Recognition of cold shock protein CspA by a helical minibinder

Cold shock protein CspA, from Pseudomonadota, posed a problem of mixed chemistry. Its binding site spread aromatic side chains across the open face of a β-sheet and bordered them with charged residues, many of them lysines in loops. A partner had to meet both kinds of surface at once. The partner in this case was a helical minibinder of 92 residues, examined as a ranked series of variants. All structures and binding effects described here came from computation, and none was measured.

Target sequence: MRESGVVRAFDPLKGYGFIRREKGKDVFFFYSEISEEDRLLYVGDIVSFVVEIKPKGPSALDVRREGRLFI

Starting binder sequence: MTIEELLKKHFKALFANLFEDTPERLKETLKRTKEVIEATEDGEIKSLAEDLYDKLEKAKNAEERFEVGFKFIGKVLDNKLLKRIFYAFMAQ

The predicted pose of the binder on its target:
């Protein structure tokens, strides 16, 4: 099931980031999981994703930009 | 215990603290960081771990600790050995 959140941190050069959820822990994602063509995300972007739960903690798969609160 | 096993335990503690900052998780992260510092013969790994320890200890709040840990992951991904072990950890 898809969840929604806001990009908390993202390093496009090194290829990783974190998404903040309104409920639950933040989730980690690799650049390769971004579905957008240019894979361009900014802190504050609203994203949707699928959560993968492993012993190491939650990760986001299939990350899609759904909106931007500010330009 | 091998350096690889220590590093995986370190990554586990670090991620737990990144996902949710608590005094217990910070304490565990600092402990595992110190174990890496004491065990490694690699100067670059030792220097990175020492920097992480110092910055986490001096950070004033959860947001500063998150930023320190986030940037540390970037440094891990720049080091060939650490990157390999990190990906092995992430595959679990």
């Amino acid at each position: 099931m898809r969840e929604s959140g806001v990009v908390r941190a993202f390093d496009p050069l090194k290829g990783y980031g974190f998404i903040r959820r309104e409920k639950g822990k933040d989730v980690f994602f690799f650049y390769s999981e971004i579905s957008e063509e240019d894979r361009l995300l900014y802190v504050g972007d609203i994203v949707s994703f699928v959560v993968e739960i492993k012993p190491k903690g939650p990760s986001a798969l299939d990350v899609r930009r759904e909106g931007r609160l500010f330009i | 215990m091998t350096i690889e096993e220590l590093l995986k335990k370190h990554f586990k503690a670090l991620f737990a603290n990144l996902f949710e900052d608590t005094p217990e998780r910070l304490k565990e992260t600092l402990k595992r960081t110190k174990e890496v510092i004491e065990a490694t013969e690699d100067g670059e790994i030792k220097s990175l771990a020492e920097d992480l320890y110092d910055k986490l200890e001096k950070a004033k709040n959860a947001e500063e600790r998150f930023e320190v840990g986030f940037k540390f992951i970037g440094k891990v991904l720049d080091n060939k050995l650490l990157k390999r072990i990190f990906y092995a950890f992430m595959a679990q």

In the starting model, the binder's fourth helix laid F66, F70, I73 and L77 across the region around target Y16 and F18, with salt bridges at either end. Its first helix brought F15, L18 and F19 to target F18 and F28, and its fifth helix covered target F30 and K56. Each round applied one or more swaps to the incumbent, the best design up to that point.

Round 1 combined E20T, F70K and I73T, which in silico lowered affinity sharply. Binder F70 had lain against target A9, F10, D11, Y16, G17 and F18, with I73 beside it on Y16 and F18, while loop residue E20 only grazed target K25. The variant could not be placed reliably. Putting charged and polar groups over the target's rings was a likely cause, though no single swap could be blamed.

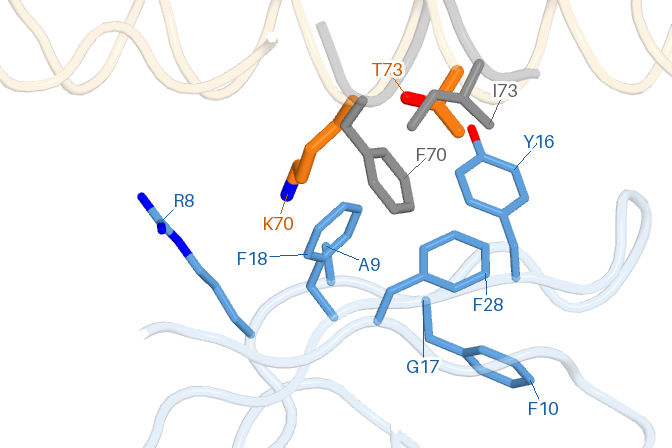
F70K and I73T overlaid on the earlier pose near target Y16 and F18, with old side chains in gray, new ones in orange and target residues in blue. Throughout, dashed lines are the polar contacts of just the one model drawn; a bond that most other predictions lack is treated as absent in the text.

Round 2 introduced F19R, F66D and M90E, and predicted affinity turned out far lower. Binder F19 had reached from target F18 and F28 to P58, F66 had rested on target R8, A9 and F18, and M90 had covered target F28, F30 and K56. No dependable complex emerged, presumably because each swap put a charge, which is costly to strip of water, into a nonpolar contact.

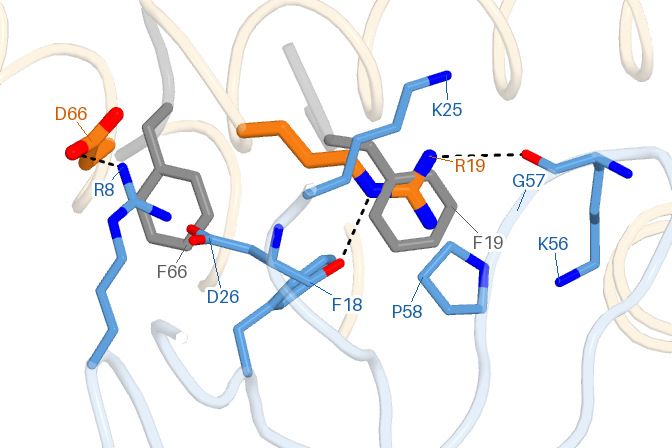
F19R and F66D with target R8, F18, D26 and P58.

In round 3, the F66Y and D78K variant was predicted to bind much worse. Tyrosine added a hydroxyl to the ring lying against target R8, A9 and F18, and lysine reversed the charge that had paired with target K14. Either a crowded hydroxyl or repulsion between lysines could have been responsible, but the model was too uncertain to show new contacts.

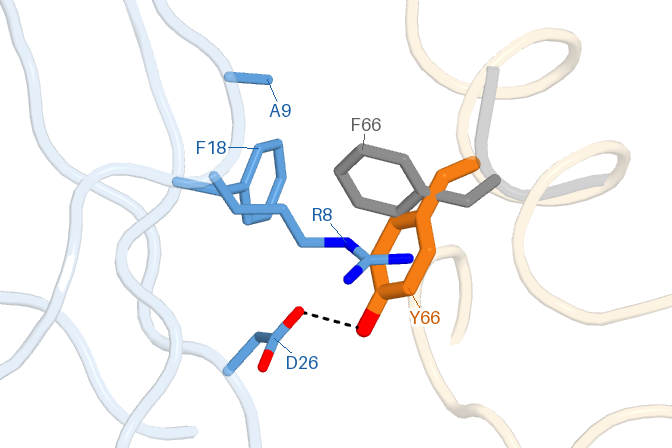
F66Y beside target R8, A9 and F18.

The F19R and F66Y variant of round 4 was modelled as a far weaker binder than the incumbent. Binder Y66 kept the same neighbours as the phenylalanine. R19 formed hydrogen bonds to the backbone of target D26, K56 and P58, but gave up the rings of F18 and F28 and brought its positive charge near K56. That may have been a poor exchange, although the tyrosine could also have carried the penalty.

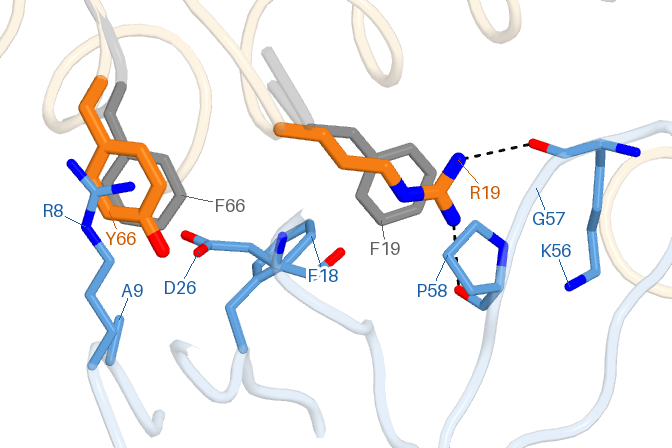
F19R and F66Y among target R8, F18, D26, K56 and P58.

Round 5 paired E20S with F66Y and greatly reduced computed affinity, leaving no trustworthy pose. Binder E20 had made only glancing contact with target K25, so suspicion fell on the hydroxyl added near target R8, A9 and F18. Tyrosine was never tested alone, however. The starting design remained the incumbent.

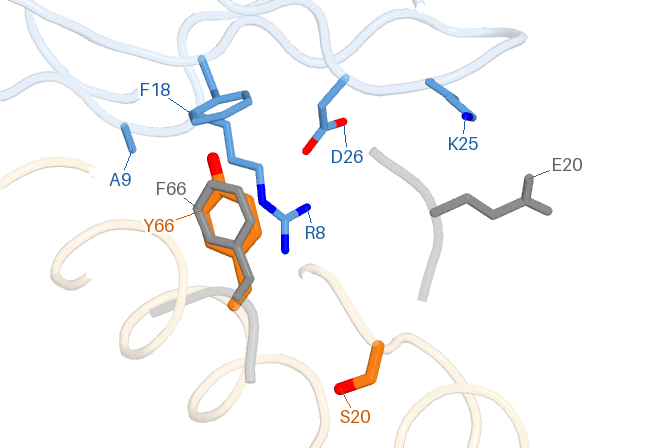
F66Y and E20S with target R8, A9, F18 and K25.

After F19Q, E63D and L77F in round 6, predicted affinity came out higher. Binder Q19 traded the phenylalanine's broad nonpolar contact for hydrogen bonds to the backbone of target D26 and P58, and its own main chain also bonded to that of D26. A neutral amide can satisfy exposed backbone groups without adding charge beside lysines. Binder D63 preserved the salt bridge to target R8, and F77 lay on target K14 and Y16 as the leucine had, while binder F86 lost contact with target F30. All three swaps passed into the new incumbent.

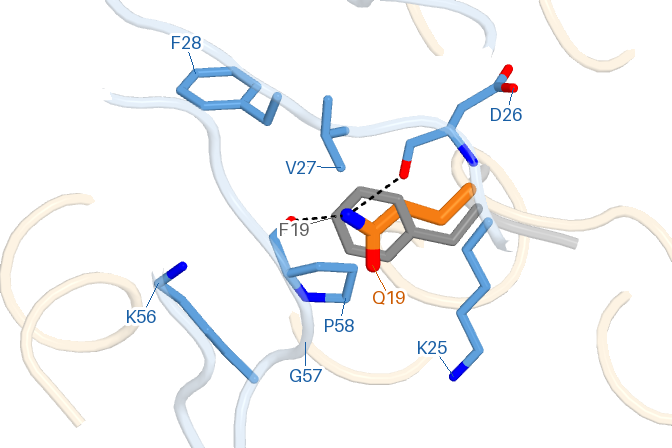
F19Q near target D26, F28 and P58.

In round 7, the E20W, F77D and M90W variant was expected to bind far worse. Aspartate removed the ring that had covered target K14 and Y16, and bulky indoles replaced flexible chains at target K25 and over target F28, F30 and K56. With no credible pose, lost contact could not be told apart from crowding.

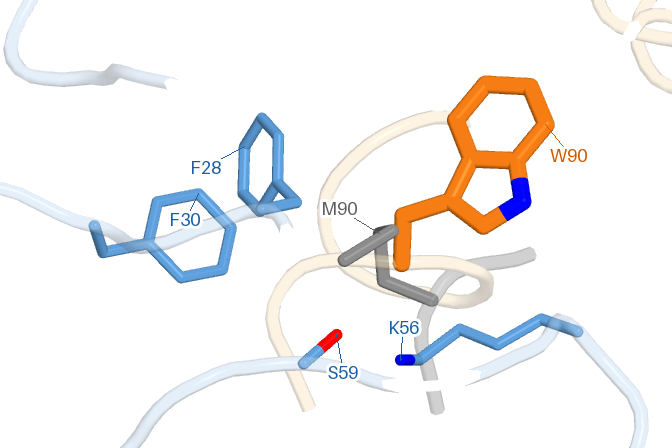
M90W overlaid on the earlier pose near target F28, F30 and K56.

Round 8 tested F66N alone and gave a much weaker predicted binder than the incumbent. The small polar amide probably could not replace a phenyl ring against target A9, F18 and the side chain of R8, and the complex no longer took a well-defined arrangement. Here the loss could be assigned to binder position 66 itself.

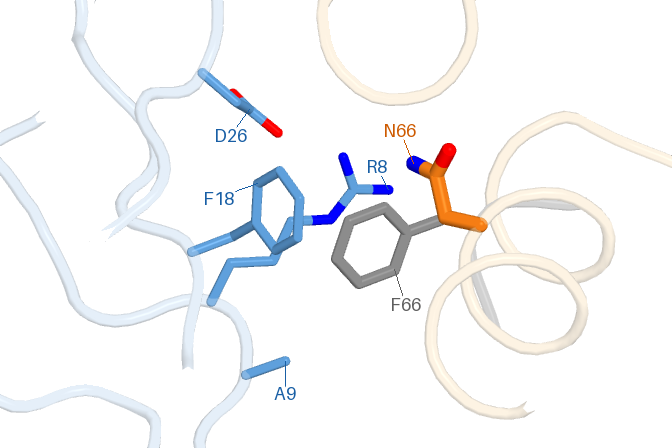
F66N overlaid on the earlier pose beside target R8, A9 and F18.

Round 9 made the reversal Q19F, which lowered affinity in silico. The restored ring touched only target F18, and the hydrogen bonds to target D26 and P58 disappeared. Binder F86 regained target F30, while F70 slipped off target G17. Because D63 and F77 were still present, the comparison showed that glutamine had an advantage of its own over phenylalanine.

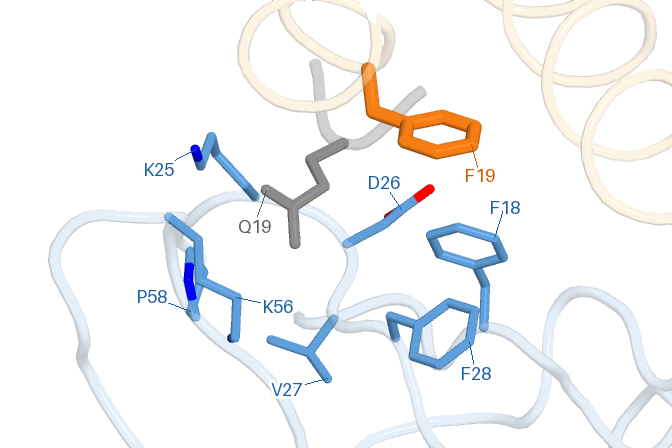
Q19F with target F18, D26 and P58.

Following Q19V in round 10, computed affinity was essentially unchanged. Valine could make no side-chain hydrogen bonds, but it kept the main-chain bond to target D26 and nestled against target F18 and K25. Binder F15 also reached target G57. Modest size and a close backbone approach therefore seemed to matter more than the amide itself. The incumbent kept Q19.

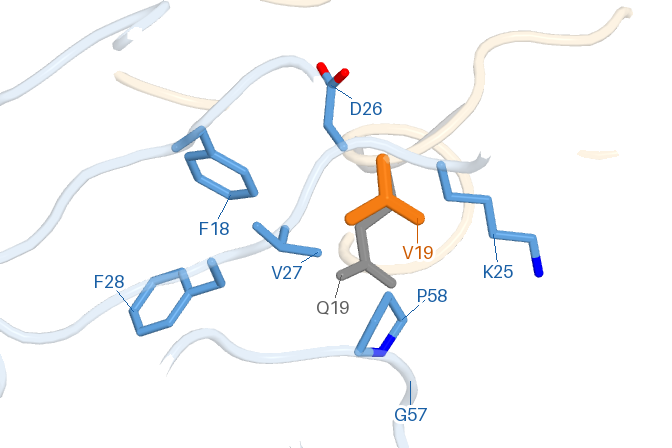
Q19V against target F18, K25 and D26.

The A16D variant of round 11 was predicted to bind better. Binder A16, in the first helix, had made no steady contact, and the aspartate merely brushed target K56, although binder K12 now settled against that same lysine. A negative charge may have suited this lysine-rich edge, but no salt bridge appeared and the contacts explained the gain only in part. D16 was carried forward.

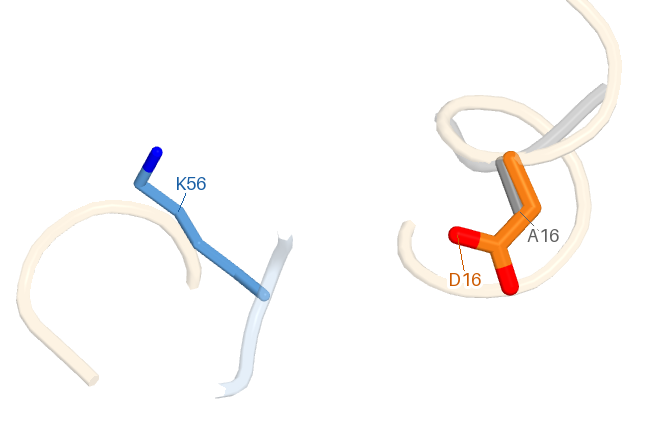
A16D near target K56.

In round 12, the E20D variant was about level with the incumbent in modelled binding. The shorter acid rested against target K25, which the glutamate had only skimmed. Its charge was the same, and the closer contact evidently added little, so E20 stayed.

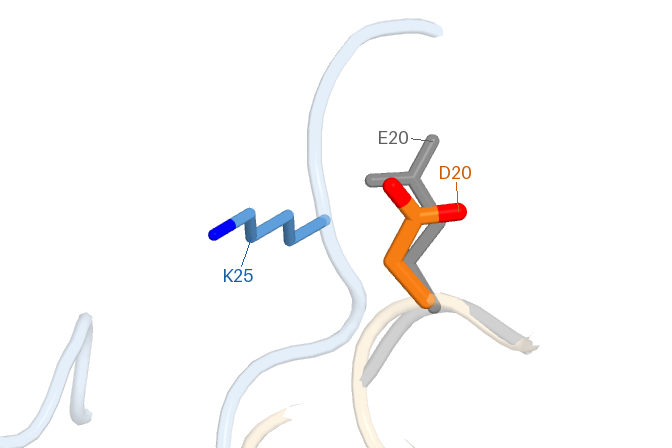
E20D beside target K25.

Round 13 brought Q19W, which reduced calculated affinity. The indole spread over target K25, D26, K56, G57 and P58, and a hydrogen bond to the D26 backbone remained. However, the bond between the two main chains was lost, as was the bond to target P58. As with phenylalanine, a large ring seemed to prevent the backbones from pairing, and wider contact did not compensate.

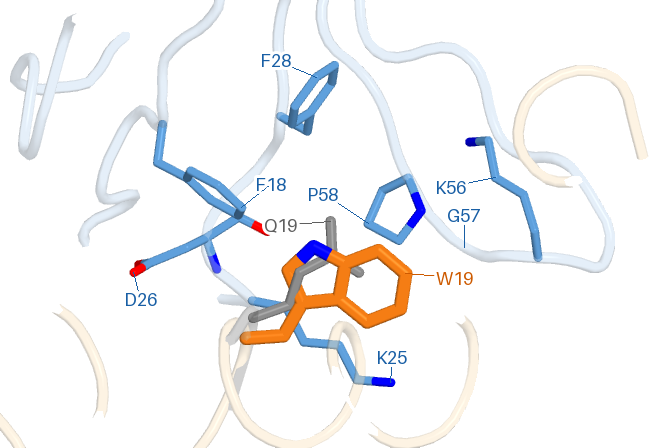
Q19W among target K25, D26, K56 and P58.

With K12D, I73P and F77L in round 14, predicted affinity turned out much lower. Binder D12 scarcely reached target K56, P73 abandoned target Y16 and F18, and L77 made no lasting contact. Binder L18 also left target F18 and Q19 lost hydrogen bonds, although D16 gained a salt bridge to target K25. Proline lacks the backbone NH that a helix needs, and a distorted fourth helix would explain why leucine now missed the residues it had touched in the starting design. The proline's effect was not isolated.

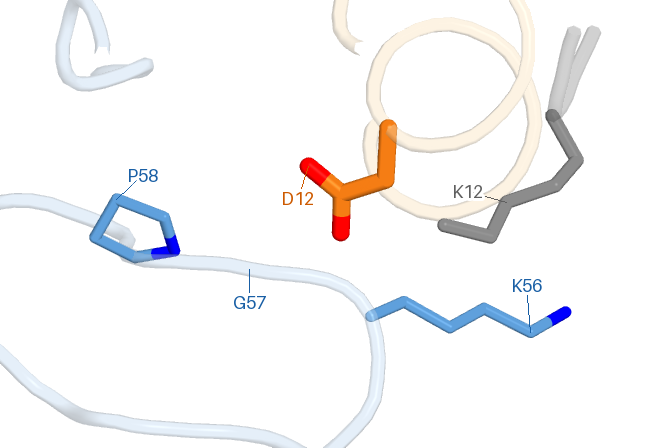
K12D near target K56, G57 and P58, with the old binder overlaid on the new pose.

The R25K, F70L and Q92R variant of round 15 was computed to bind far worse. Binder L70 retained target A9 and F18 and the backbone hydrogen bond to Y16, but no longer lay against F10, D11, Y16 or G17. Nearby, binder I73 lost target F18 and G74 lost its bond to target Y16. The other swaps altered little, since binder position 25 stayed positive near target K25 and position 92 stayed peripheral. Loss of the broad, flat ring was thus the likeliest cause.

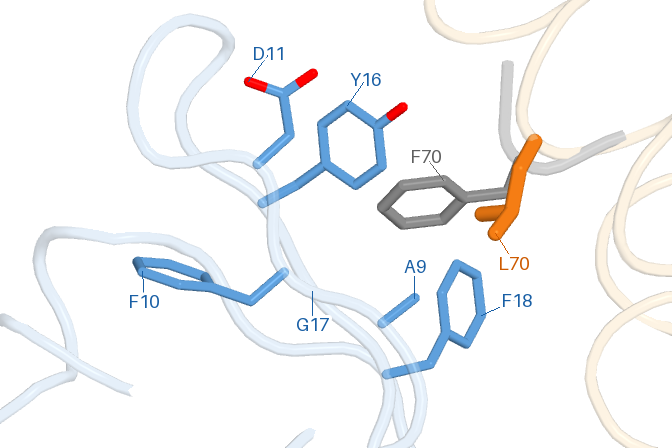
F70L over target A9, F10, D11, Y16, G17 and F18.

Round 16 joined F15M with Y87M and yielded a stronger predicted binder than the incumbent. Where binder F15 had rested on target F28, M15 reached both F18 and F28, and M87 took over the tyrosine's contact with target F30. Methionine's flexible chain and polarizable sulfur may have fitted these rings more comfortably. Binder E20 also closed on target K25, while Q19 gave up its side-chain bond to target D26. Both swaps were kept, with their separate shares unknown.

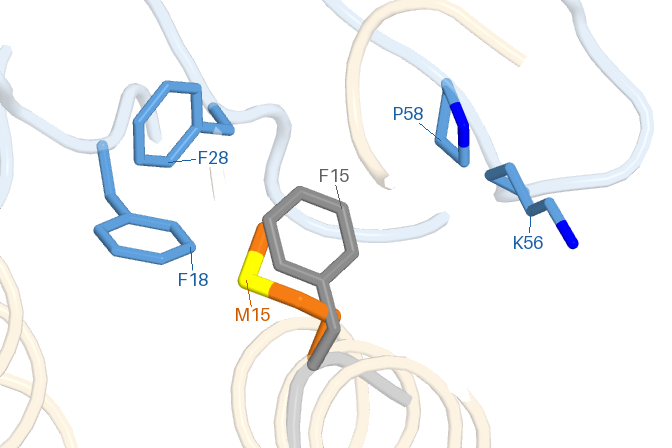
F15M beside target F18 and F28.

In round 17, L18M and M90L lowered affinity in silico. Binder M18 still met target F18, and L90 still covered target F28 and F30 while adding K56. Elsewhere, binder K12 lost target K56 and F86 lost target F28, but D63 gained a salt bridge to target R20 and Q19 regained its bond to target D26. These mixed changes offered no clear explanation, and neither swap was retained.

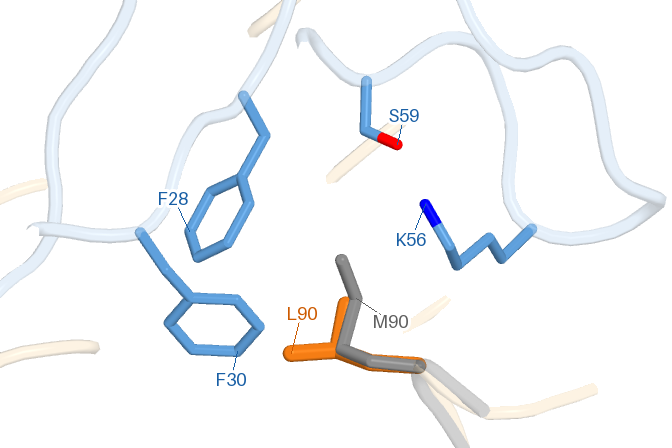
M90L with target F28, F30 and K56.

After F77K in round 18, modelled affinity was far lower. The binder's new lysine still touched target K14 but no longer covered Y16, and binder G74 lost its backbone hydrogen bond to K14. Uncovering the tyrosine while setting one positive side chain against another plausibly accounted for the drop.

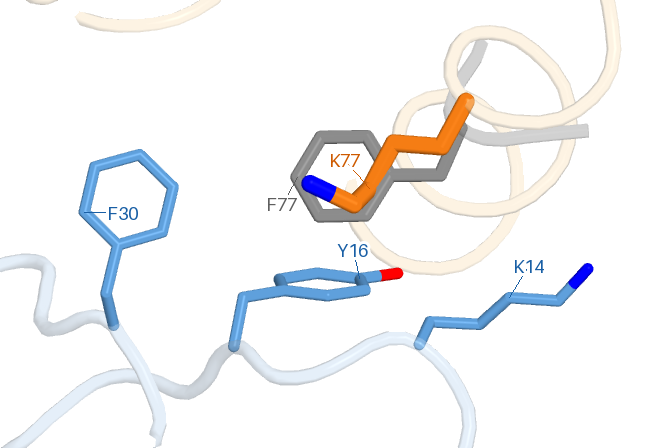
F77K near target K14 and Y16.

In round 19, the K12Y and I73F variant was predicted to bind about as well as the incumbent. Binder Y12 leaned on target K56 as the lysine had, and F73 kept target Y16 but lost F18. A salt bridge from binder D16 to target K25, and added contacts from Q19 to target K25 and D26, may have offset that loss. Neither swap was adopted.

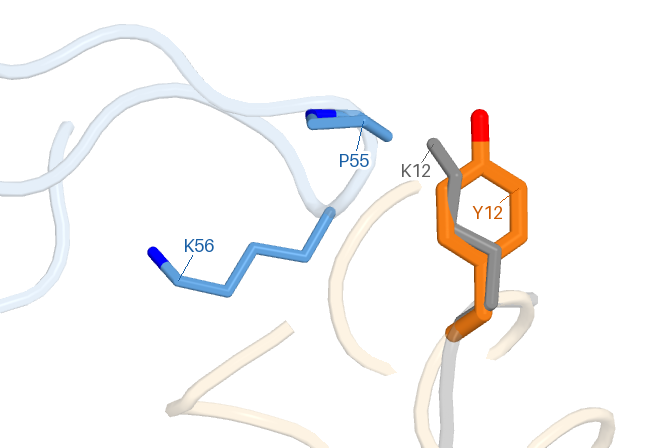
K12Y beside target P55 and K56.

The best design overall was the incumbent from round 16, carrying F15M, A16D, F19Q, E63D, L77F and Y87M. It ranked far above the start in predicted binding, and its interface was modelled with confidence.

Final binder sequence: MTIEELLKKHFKALMDNLQEDTPERLKETLKRTKEVIEATEDGEIKSLAEDLYDKLEKAKNADERFEVGFKFIGKVFDNKLLKRIFMAFMAQ

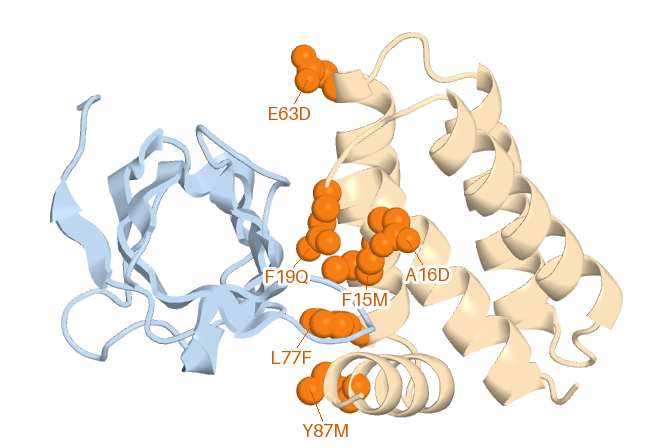
The final complex, with the target in pale blue, the binder in pale orange and side chains that differ from the start as orange spheres.

Taken together, the predictions favored a nonpolar cover for the target's exposed rings. On the binder's fourth helix, that meant phenylalanine at 66 against target R8, A9 and F18, at 70 across the central strands, and at 77 over target K14 and Y16. Single swaps supported positions 66 and 77, whereas the case for 70, and for a hydrophobic residue at 73, rested on combined swaps. Over target F18, F28 and F30, the favored set was methionine at binder positions 15, 87 and 90 with leucine at 18.

At the rim, the models preferred glutamine or valine at binder position 19, where the main chain could pair with target D26, and aspartate at 16 near the target's lysines. The best design also retained acids at 63 and 78, facing target R8 and K14. The predictions argued against large rings at 19 and against charged or small polar residues in the aromatic patch. With less certainty, they also disfavored tyrosine at 66, proline within the fourth helix, and added positive charge beside the target's lysines.